Biochemist: An aspartate in an acidic loop of the target sits among lysine, glutamine and tryptophan side chains of the starting nanobody. The target is a RidA family protein from Phenylobacterium sp.

Its sequence is: MTETRTIKRVPHPWKHVKGRSAGSIHGDLVWLAGVADTDAPDIDVQTTDLFAKLDRLLADAGADRTRILSASIHLADLKDKPVFDRAWDRWVGDDPAHWPQRTCVGGELIGRYLVEIKLVATRR

The nanobody starts as: QVQLQESGGGLVQAGGSLRLSCAASERIFSKYKVGWFRQAPGREREFLAQIIWGDGKTYYAESVKDRTTISRDNAKNTVYLEMNNLNADDTGIYFCAAKDPSSRSWLGPDSYWGQGTQVTVSS

Structure prediction before any mutation:
């Protein structure tokens, strides 16, 4: 009905952030983006923290990690990709029916953040 | 080989505090960092805090930093974790780990882990 035409916003969790949301919900689709809440300088720590954050955001939107369609991964240092990929493989699990389309590129991230993820999922 | 042993776990009242110790079998040198992690039932191991032995720099998980302190005692060759205002979600097995800062993973072959100590928060 009319609700499927409304864009719902997932507020950014940090009150001082302006000009962007943590995500958008429109119809059956959910867009999420974020970095870890911790800036501890370890890729496995930041990745695990970010995955837990994304799980919460997905659940709040009526989705979960098995419903991710596409993910874009930015790593501050591509030498971290093997550690990131092991964590990713554990996170998405062993069922190929649940594996999202994915890209992973290198690029500078702000501060001490080592990973940033943008994803699209489908709601239940 | 560096061996780590956690202690100080047990039953704690909700609203209370914990103080965990991690003792190393060998001297922890300035090139190591030491971290505390926990694993709640049915969940993955979660980072809590870390300290770089040499300069004492600390980093915390955002979710616990307002009530958590990691510290070291050079004379006792020990790292501590203090956490206040405990609740049921803090129940789990608490682990300390040490690794070379140049290693990219806490789970790699250059990392050392303790056996863990159980913390149970009751109402």
């Amino acid at each position: 009905m009319t609700e499927t035409r409304t864009i719902k916003r997932v507020p950014h969790p940090w009150k001082h952030v302006k000009g962007r949301s943590a995500g958008s919900i429109h119809g059956d689709l959910v867009w999420l983006a974020g970095v870890a809440d911790t800036d501890a300088p370890d890729i496995d720590v930041q990745t695990t923290d970010l995955f837990a954050k994304l799980d919460r955001l997905l659940a709040d939107a009526g989705a979960d990690r098995t419903r991710i369609l596409s993910a874009s991964i930015h790593l501050a240092d591509l030498k971290d990709k093997p550690v990131f990929d092991r964590a990713w493989d554990r996170w998405v699990g062993d069922d190929p029916a649940h594996w999202p389309q994915r890209t992973c590129v290198g690029g500078e991230l702000i501060g001490r953040y080592l990973v940033e993820i943008k994803l699209v999922a489908t709601r239940r | 080989q560096v061996q780590l042993q956690e202690s100080g776990g047990g039953l704690v009242q909700a609203g209370g505090s914990l103080r965990l110790s991690c003792a190393a079998s060998e001297r922890i040198f300035s090139k190591y960092k030491v971290g505390w992690f926990r694993q709640a039932p049915g969940r993955e191991r979660e980072f809590l805090a870390q300290i770089i032995w040499g300069d004492g720099k600390t980093y915390y998980a955002e979710s616990v930093k307002d009530r958590t302190t990691i510290s070291r005692d050079n004379a006792k060759n020990t790292v501590y974790l203090e956490m206040n205002n405990l609740n049921a979600d803090d129940t789990g097995i608490y682990f300390c780990a040490a690794k070379d800062p140049s290693s990219r993973s806490w789970l790699g072959p250059d990392s050392y882990w303790g056996q863990g100590t159980q913390v149970t928060v009751s109402s």

Numbering runs sequentially along each chain, without an antibody scheme. What do the binder replacements R104K and W106F do together in CDR3?

Structural biologist: Every structure and change in binding here is a computer prediction, not a measurement. Arg104 forms salt bridges with target Asp77 and Asp80. Trp106 lies against that loop aspartate, Asp42, and has a backbone hydrogen bond with target Asp44. The mutant ranks far worse than the start, our reference until something beats it. It cannot be placed reliably, and neither replacement can be singled out.

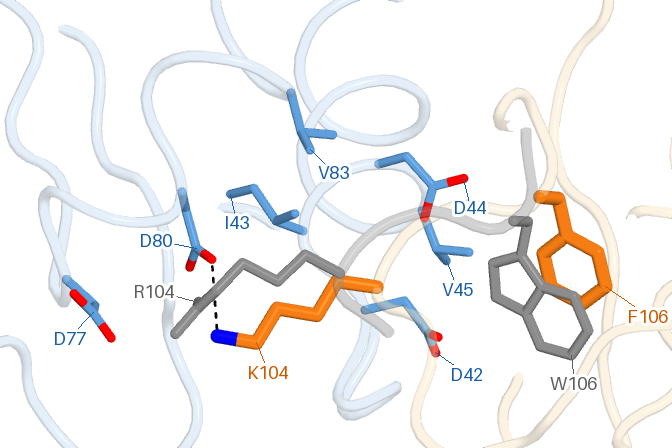
R104K and W106F near target Asp42, Asp44, Asp77 and Asp80, with old side chains gray, new ones orange and target residues blue. Dashes in these pictures mark polar contacts in a single prediction; some don't hold up in repeat predictions, and the text doesn't count them.

Biochemist: What about Y59F with S105R?

Structural biologist: Tyr59, in CDR2, rests on target Ala40, Pro41 and Arg112, while Ser105 hydrogen-bonds to target Asp44 and touches Val83. This scores far below the reference, with no dependable arrangement. The lost tyrosine hydroxyl or the bulky arginine could be responsible.

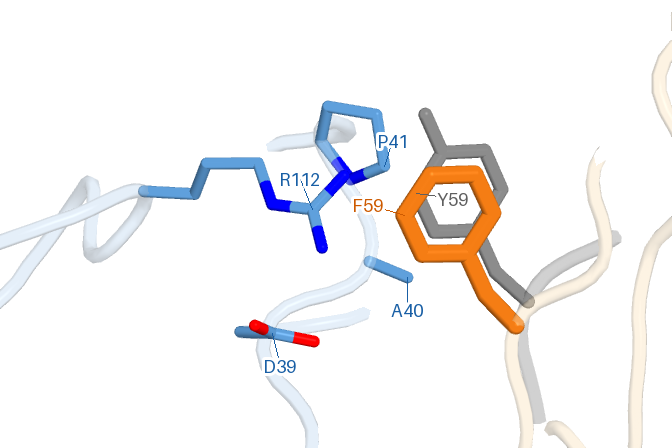
Y59F beside target Asp39, Ala40, Pro41 and Arg112.

Biochemist: And K33Y with L107I?

Structural biologist: Lys33, in CDR1, pairs with target Asp42, and Leu107, in CDR3, grazes target Asp44 and Arg90. The pair is expected to hurt. Tyr33 meets target Pro41, and Ile107 reaches target Arg86. Trading a charge pair for a bulky ring may outweigh the added contacts.

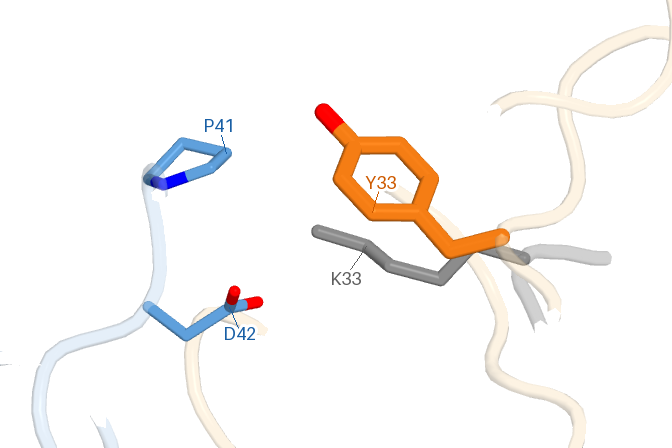
K33Y beside target Pro41 and Asp42.

Biochemist: How does L107I fare with S111P?

Structural biologist: Leu107 has only that light contact, and Ser111, also in CDR3, has no steady partner. The mutant ranks better and becomes the reference. Ile107 fits against target Asp44 and Arg86, with a backbone hydrogen bond to Asp44. The binder's framework Glu44 gains a salt bridge to target Arg90, and Arg104 bonds backbone to backbone with target Ile43, though the bridges from Lys99 to target Asp42 and Arg104 to target Asp77 go. Branched isoleucine and rigid proline may settle the loop, but their shares are unclear.

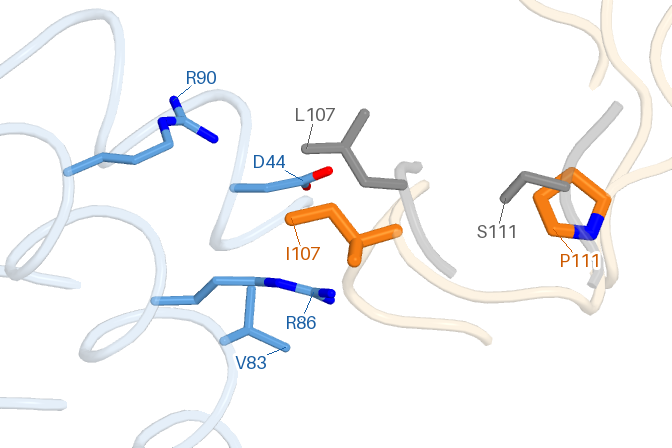
L107I and S111P with target Asp44, Val83, Arg86 and Arg90.

Biochemist: What happens with K33A and K57S?

Structural biologist: Lys33 still pairs with target Asp42, and Lys57, in CDR2, lies near the like charge of target Arg112. The ranking hardly moves. Neither new residue keeps a steady contact, but binder Lys99 and Trp106 form bonds to Asp42, which may compensate.

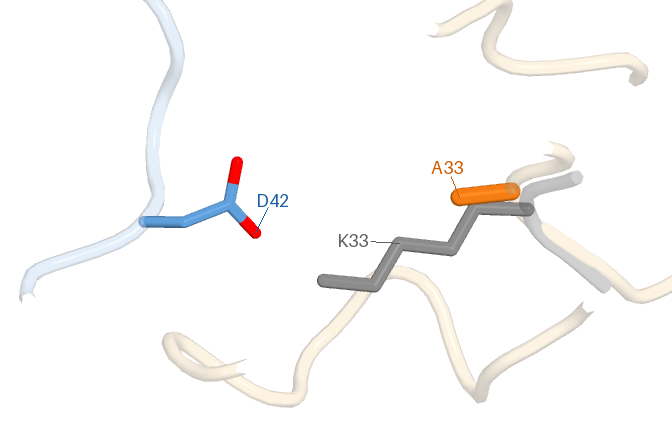
K33A beside target Asp42.

Biochemist: And I107M alone?

Structural biologist: Ile107 sits against target Asp44 and Arg86. The mutant scores about level with the reference. Methionine keeps the Asp44 packing and backbone bond but loses Arg86, suggesting that this contact is dispensable here.

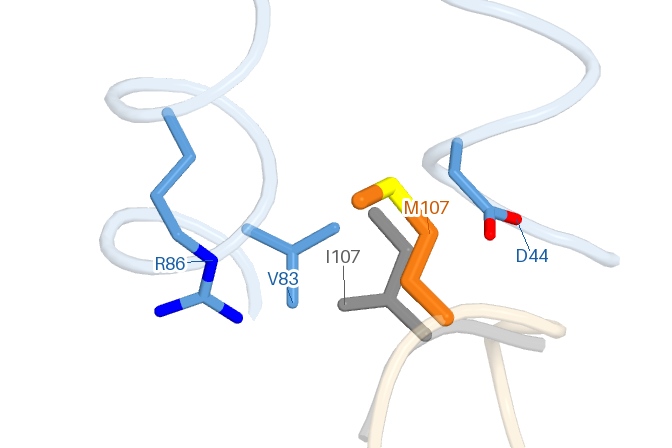
I107M near target Asp44, Val83 and Arg86.

Biochemist: What of R104Y with W106Y?

Structural biologist: Arg104 holds target Asp80 and the Ile43 backbone, while Trp106 engages target Asp42 and Asp44. This is expected to be a much weaker binder. Its placement is uncertain, though losing a positive charge beside aspartates and shrinking the tryptophan ring are both plausible costs.

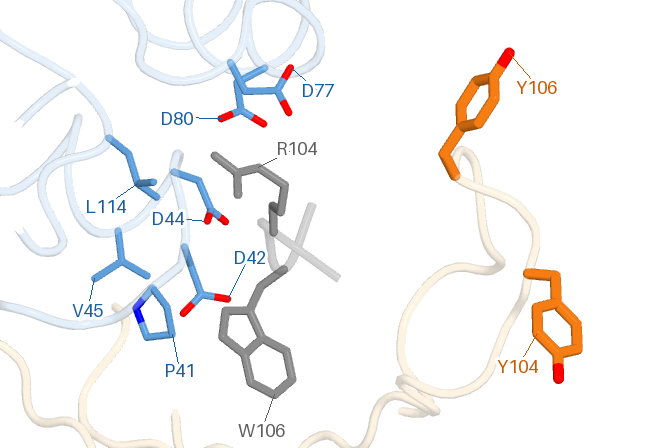
R104Y and W106Y laid onto the reference pose, near target Asp42, Asp44, Asp77 and Asp80.

Biochemist: How about Q50I, in CDR2?

Structural biologist: Gln50 hydrogen-bonds to target Asp42. The mutant ranks lower. Isoleucine only brushes target Ala40, Asp42 and Val45. Its side chain cannot donate a hydrogen bond, and polar contacts gained elsewhere apparently fail to make up for that.

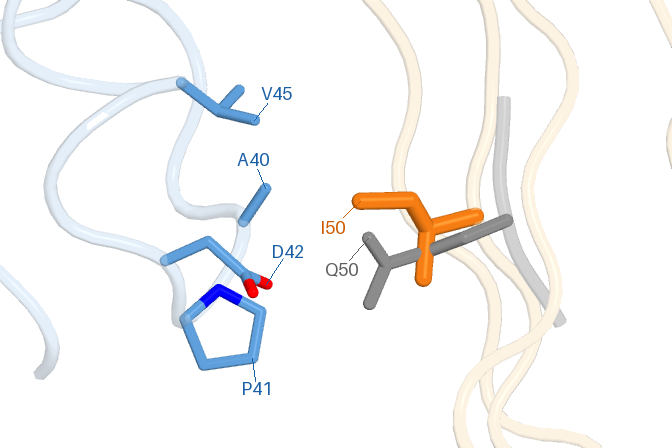
Q50I among target Ala40, Pro41, Asp42 and Val45.

Biochemist: And Y59R?

Structural biologist: Tyr59 now covers target Asp39, Ala40 and Pro41. The replacement is expected to hurt badly, and no trustworthy complex emerges. Despite the acidic surroundings, this stretch probably suits a flat ring better than a flexible positive side chain.

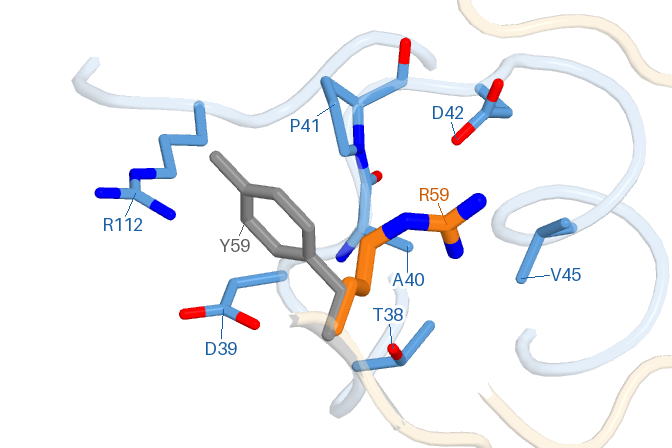
Y59R laid onto the reference pose, near target Asp39, Ala40, Pro41 and Arg112.

Biochemist: What does G108L do?

Structural biologist: Gly108, in CDR3, has no lasting contact with the target. The mutant scores above the reference and takes its place. Leu108 lies against Val83 and Arg86 on a target helix, probably burying nonpolar surface that glycine leaves exposed.

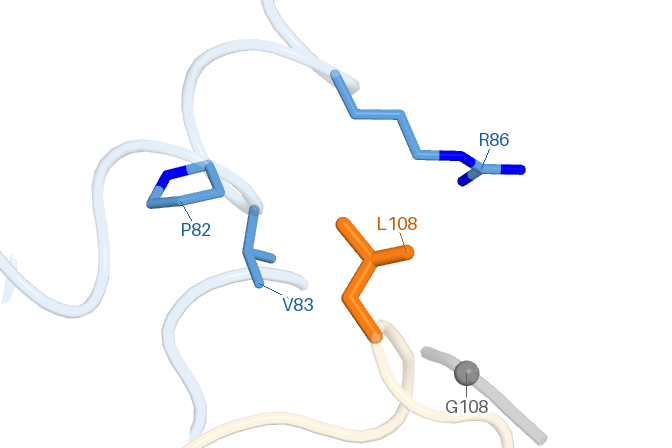
G108L beside target Pro82, Val83 and Arg86.

Biochemist: What about Y59W with S105G?

Structural biologist: Tyr59 spans target Asp39 to Pro41, and Ser105 touches target Val83. The mutant ranks far lower and has no reliable placement. Tryptophan may be too large there, or glycine may loosen CDR3.

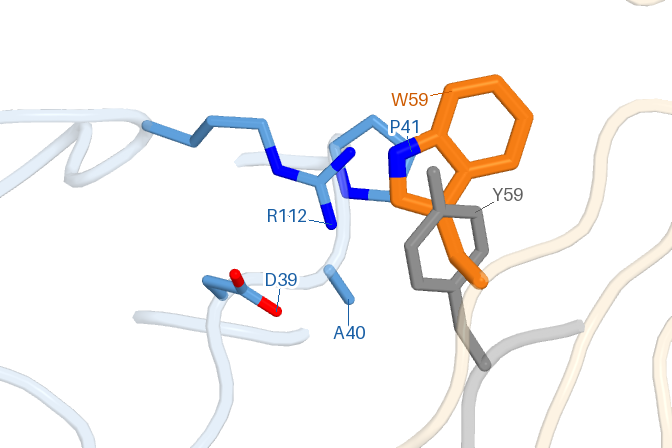
Y59W beside target Asp39, Ala40, Pro41 and Arg112.

Biochemist: And I107L with L108G?

Structural biologist: Ile107 and Leu108 both contact target Val83 and Arg86, and Ile107 also holds target Asp44. Restoring the starting residues is expected to give a weaker binder. Leu107 keeps Asp44, but neither position reaches Val83 or Arg86, which likely explains the drop.

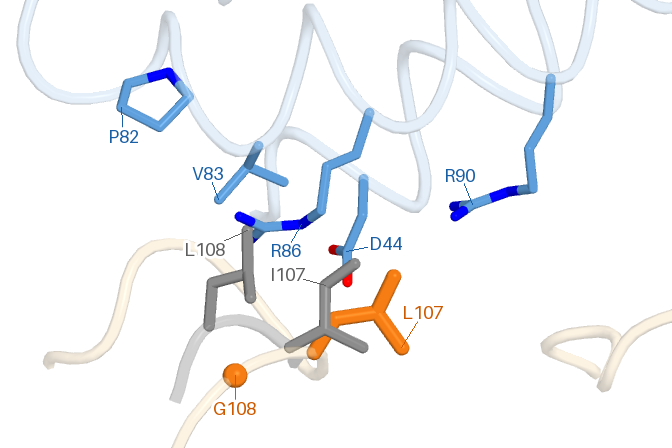
I107L and L108G near target Asp44, Val83 and Arg86.

Biochemist: Suppose I107L comes with K33A?

Structural biologist: Ile107 has those same partners, and Lys33 bridges to target Asp42. This ranks about even with the reference. Leu107 retains only target Arg86, which Leu108 loses, and Ala33 has no steady partner. Binder Lys99 and Trp106 again bond to Asp42, perhaps covering for the lysine.

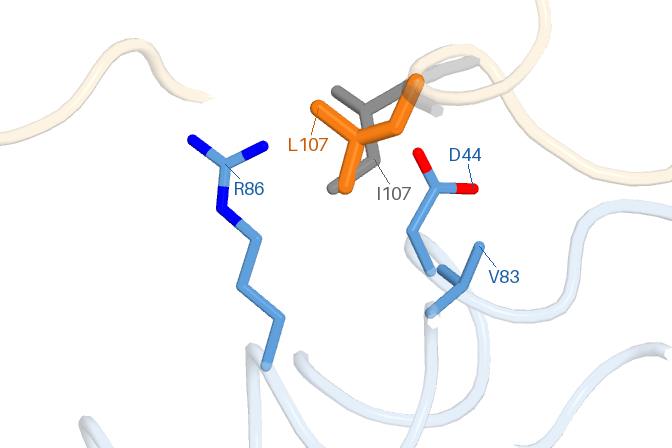
I107L near target Asp44, Val83 and Arg86.

Biochemist: How do K33Y and L108G fare?

Structural biologist: Lys33 pairs with target Asp42, and Leu108 covers target Val83 and Arg86. The mutant scores far below the reference. Tyr33 touches target Pro41, Gly108 loses the helix, and the backbone bonds from Tyr60 to target Thr38 and Ile107 to target Asp44 disappear. The whole binder may shift.

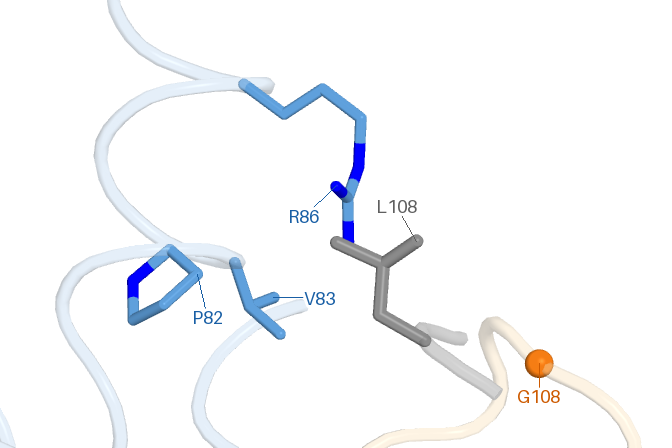
L108G beside target Pro82, Val83 and Arg86.

Biochemist: And I107L with L108W?

Structural biologist: The old residues share target Val83 and Arg86, with Ile107 also on target Asp44. Predicted binding is essentially unchanged. Leu107 keeps just the backbone bond to Asp44, and Trp108 leans on Arg86, where its broad ring may offset the lost packing.

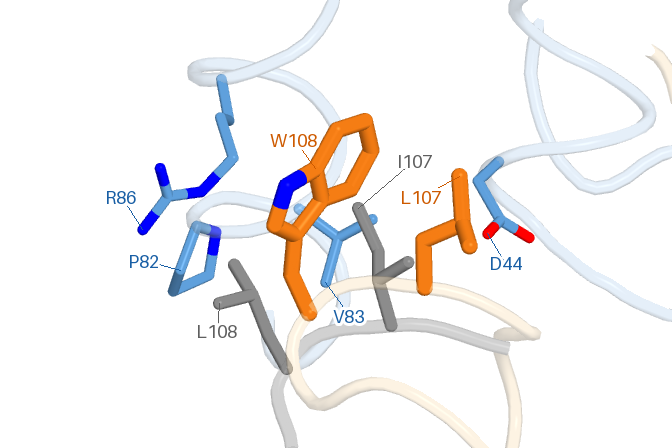
L108W and I107L near target Asp44, Pro82, Val83 and Arg86.

Biochemist: What about K33Y with Y59I?

Structural biologist: Lys33 meets target Asp42, and Tyr59 lies along target Asp39 to Pro41. This ranks much worse. Tyr33 finds no steady partner, Ile59 reaches only target Ala40, and the backbone bonds made by binder Tyr60 and Ile107 are lost again. Together, the replacements seem to loosen the hold on the target loop.

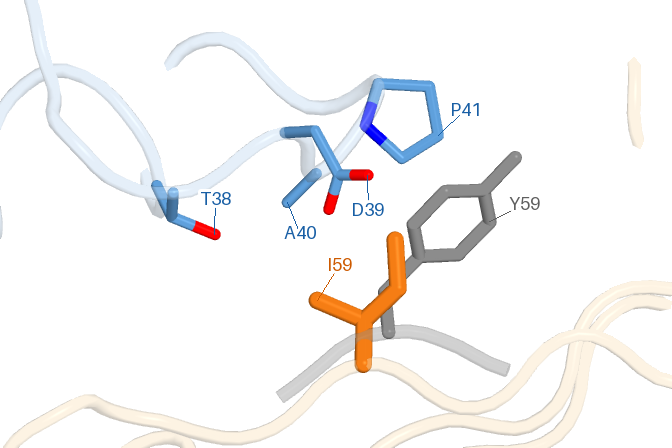
Y59I beside target Thr38, Asp39, Ala40 and Pro41.

Biochemist: What does W106R do alone?

Structural biologist: Trp106 rests on target Asp42 and has its backbone bond with target Asp44. Arginine is expected to hurt greatly. No convincing complex is predicted, which suggests that a complementary charge cannot substitute for the ring's shape and bulk.

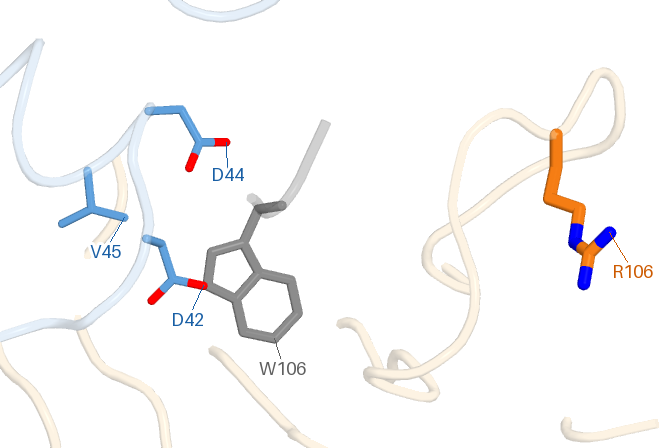
W106R laid onto the reference pose, near target Asp42, Asp44 and Val45.

Biochemist: And W106N with L108V?

Structural biologist: Trp106 engages target Asp42 and Asp44, and Leu108 meets target Val83 and Arg86. The mutant ranks far below the reference, with a position too uncertain to read contacts from. Given W106R, losing tryptophan is the likelier cause, though valine may contribute.

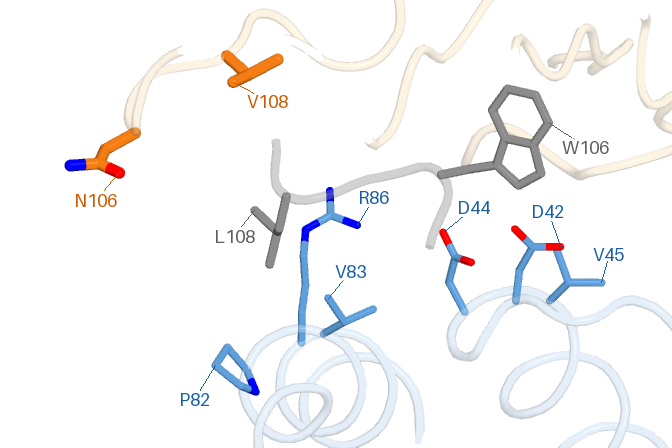
W106N and L108V laid onto the reference pose, near target Asp42, Asp44, Val83 and Arg86.

Biochemist: Which design comes out best overall?

Structural biologist: The one carrying L107I, G108L and S111P. It ranks far better than the start, and its interface is predicted with confidence.

Its sequence is: QVQLQESGGGLVQAGGSLRLSCAASERIFSKYKVGWFRQAPGREREFLAQIIWGDGKTYYAESVKDRTTISRDNAKNTVYLEMNNLNADDTGIYFCAAKDPSSRSWILPDPYWGQGTQVTVSS

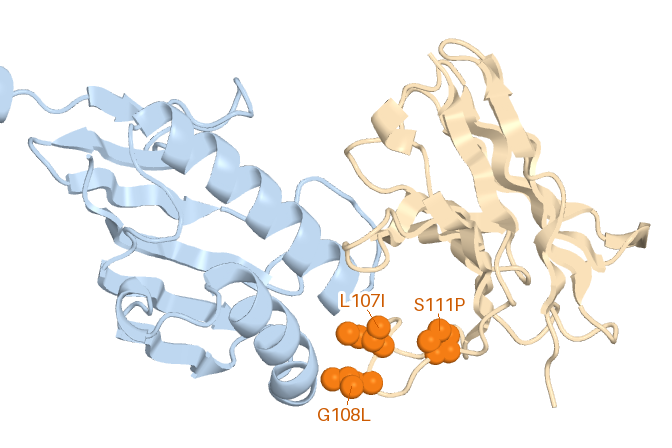
The whole final complex, with the target pale blue, the binder pale orange and side chains that differ from the start as orange spheres.

Biochemist: So what does this target want from a binder?

Structural biologist: The predictions favor aromatic rings and polar partners along its acidic loop. That means Tyr59 over target Asp39 to Pro41, Trp106 against target Asp42, and Gln50 hydrogen-bonding to that aspartate. Lys33 pairs with it too, although mutants with alanine there hold level. They also favor keeping Arg104 by target Asp77 and Asp80, and small Ser105 by target Val83, though neither is replaced alone.

On the helix bearing target Val83 and Arg86, they favor hydrophobic side chains at binder positions 107 and 108. Leucine ranks above glycine at 108, while methionine at 107, or Leu107 with Trp108, is tolerated. Pro111 comes along without a steady contact. The framework takes part as well, with Glu44 bridging to target Arg86 and Arg90, and Tyr60 making a backbone bond with target Thr38.

The predictions argue against exchanging the ring at 59 or 106 for arginine merely because the site is acidic, and against isoleucine at 50. Tyrosine at 33 is also best avoided, since every mutant carrying it ranks lower, although always alongside another replacement.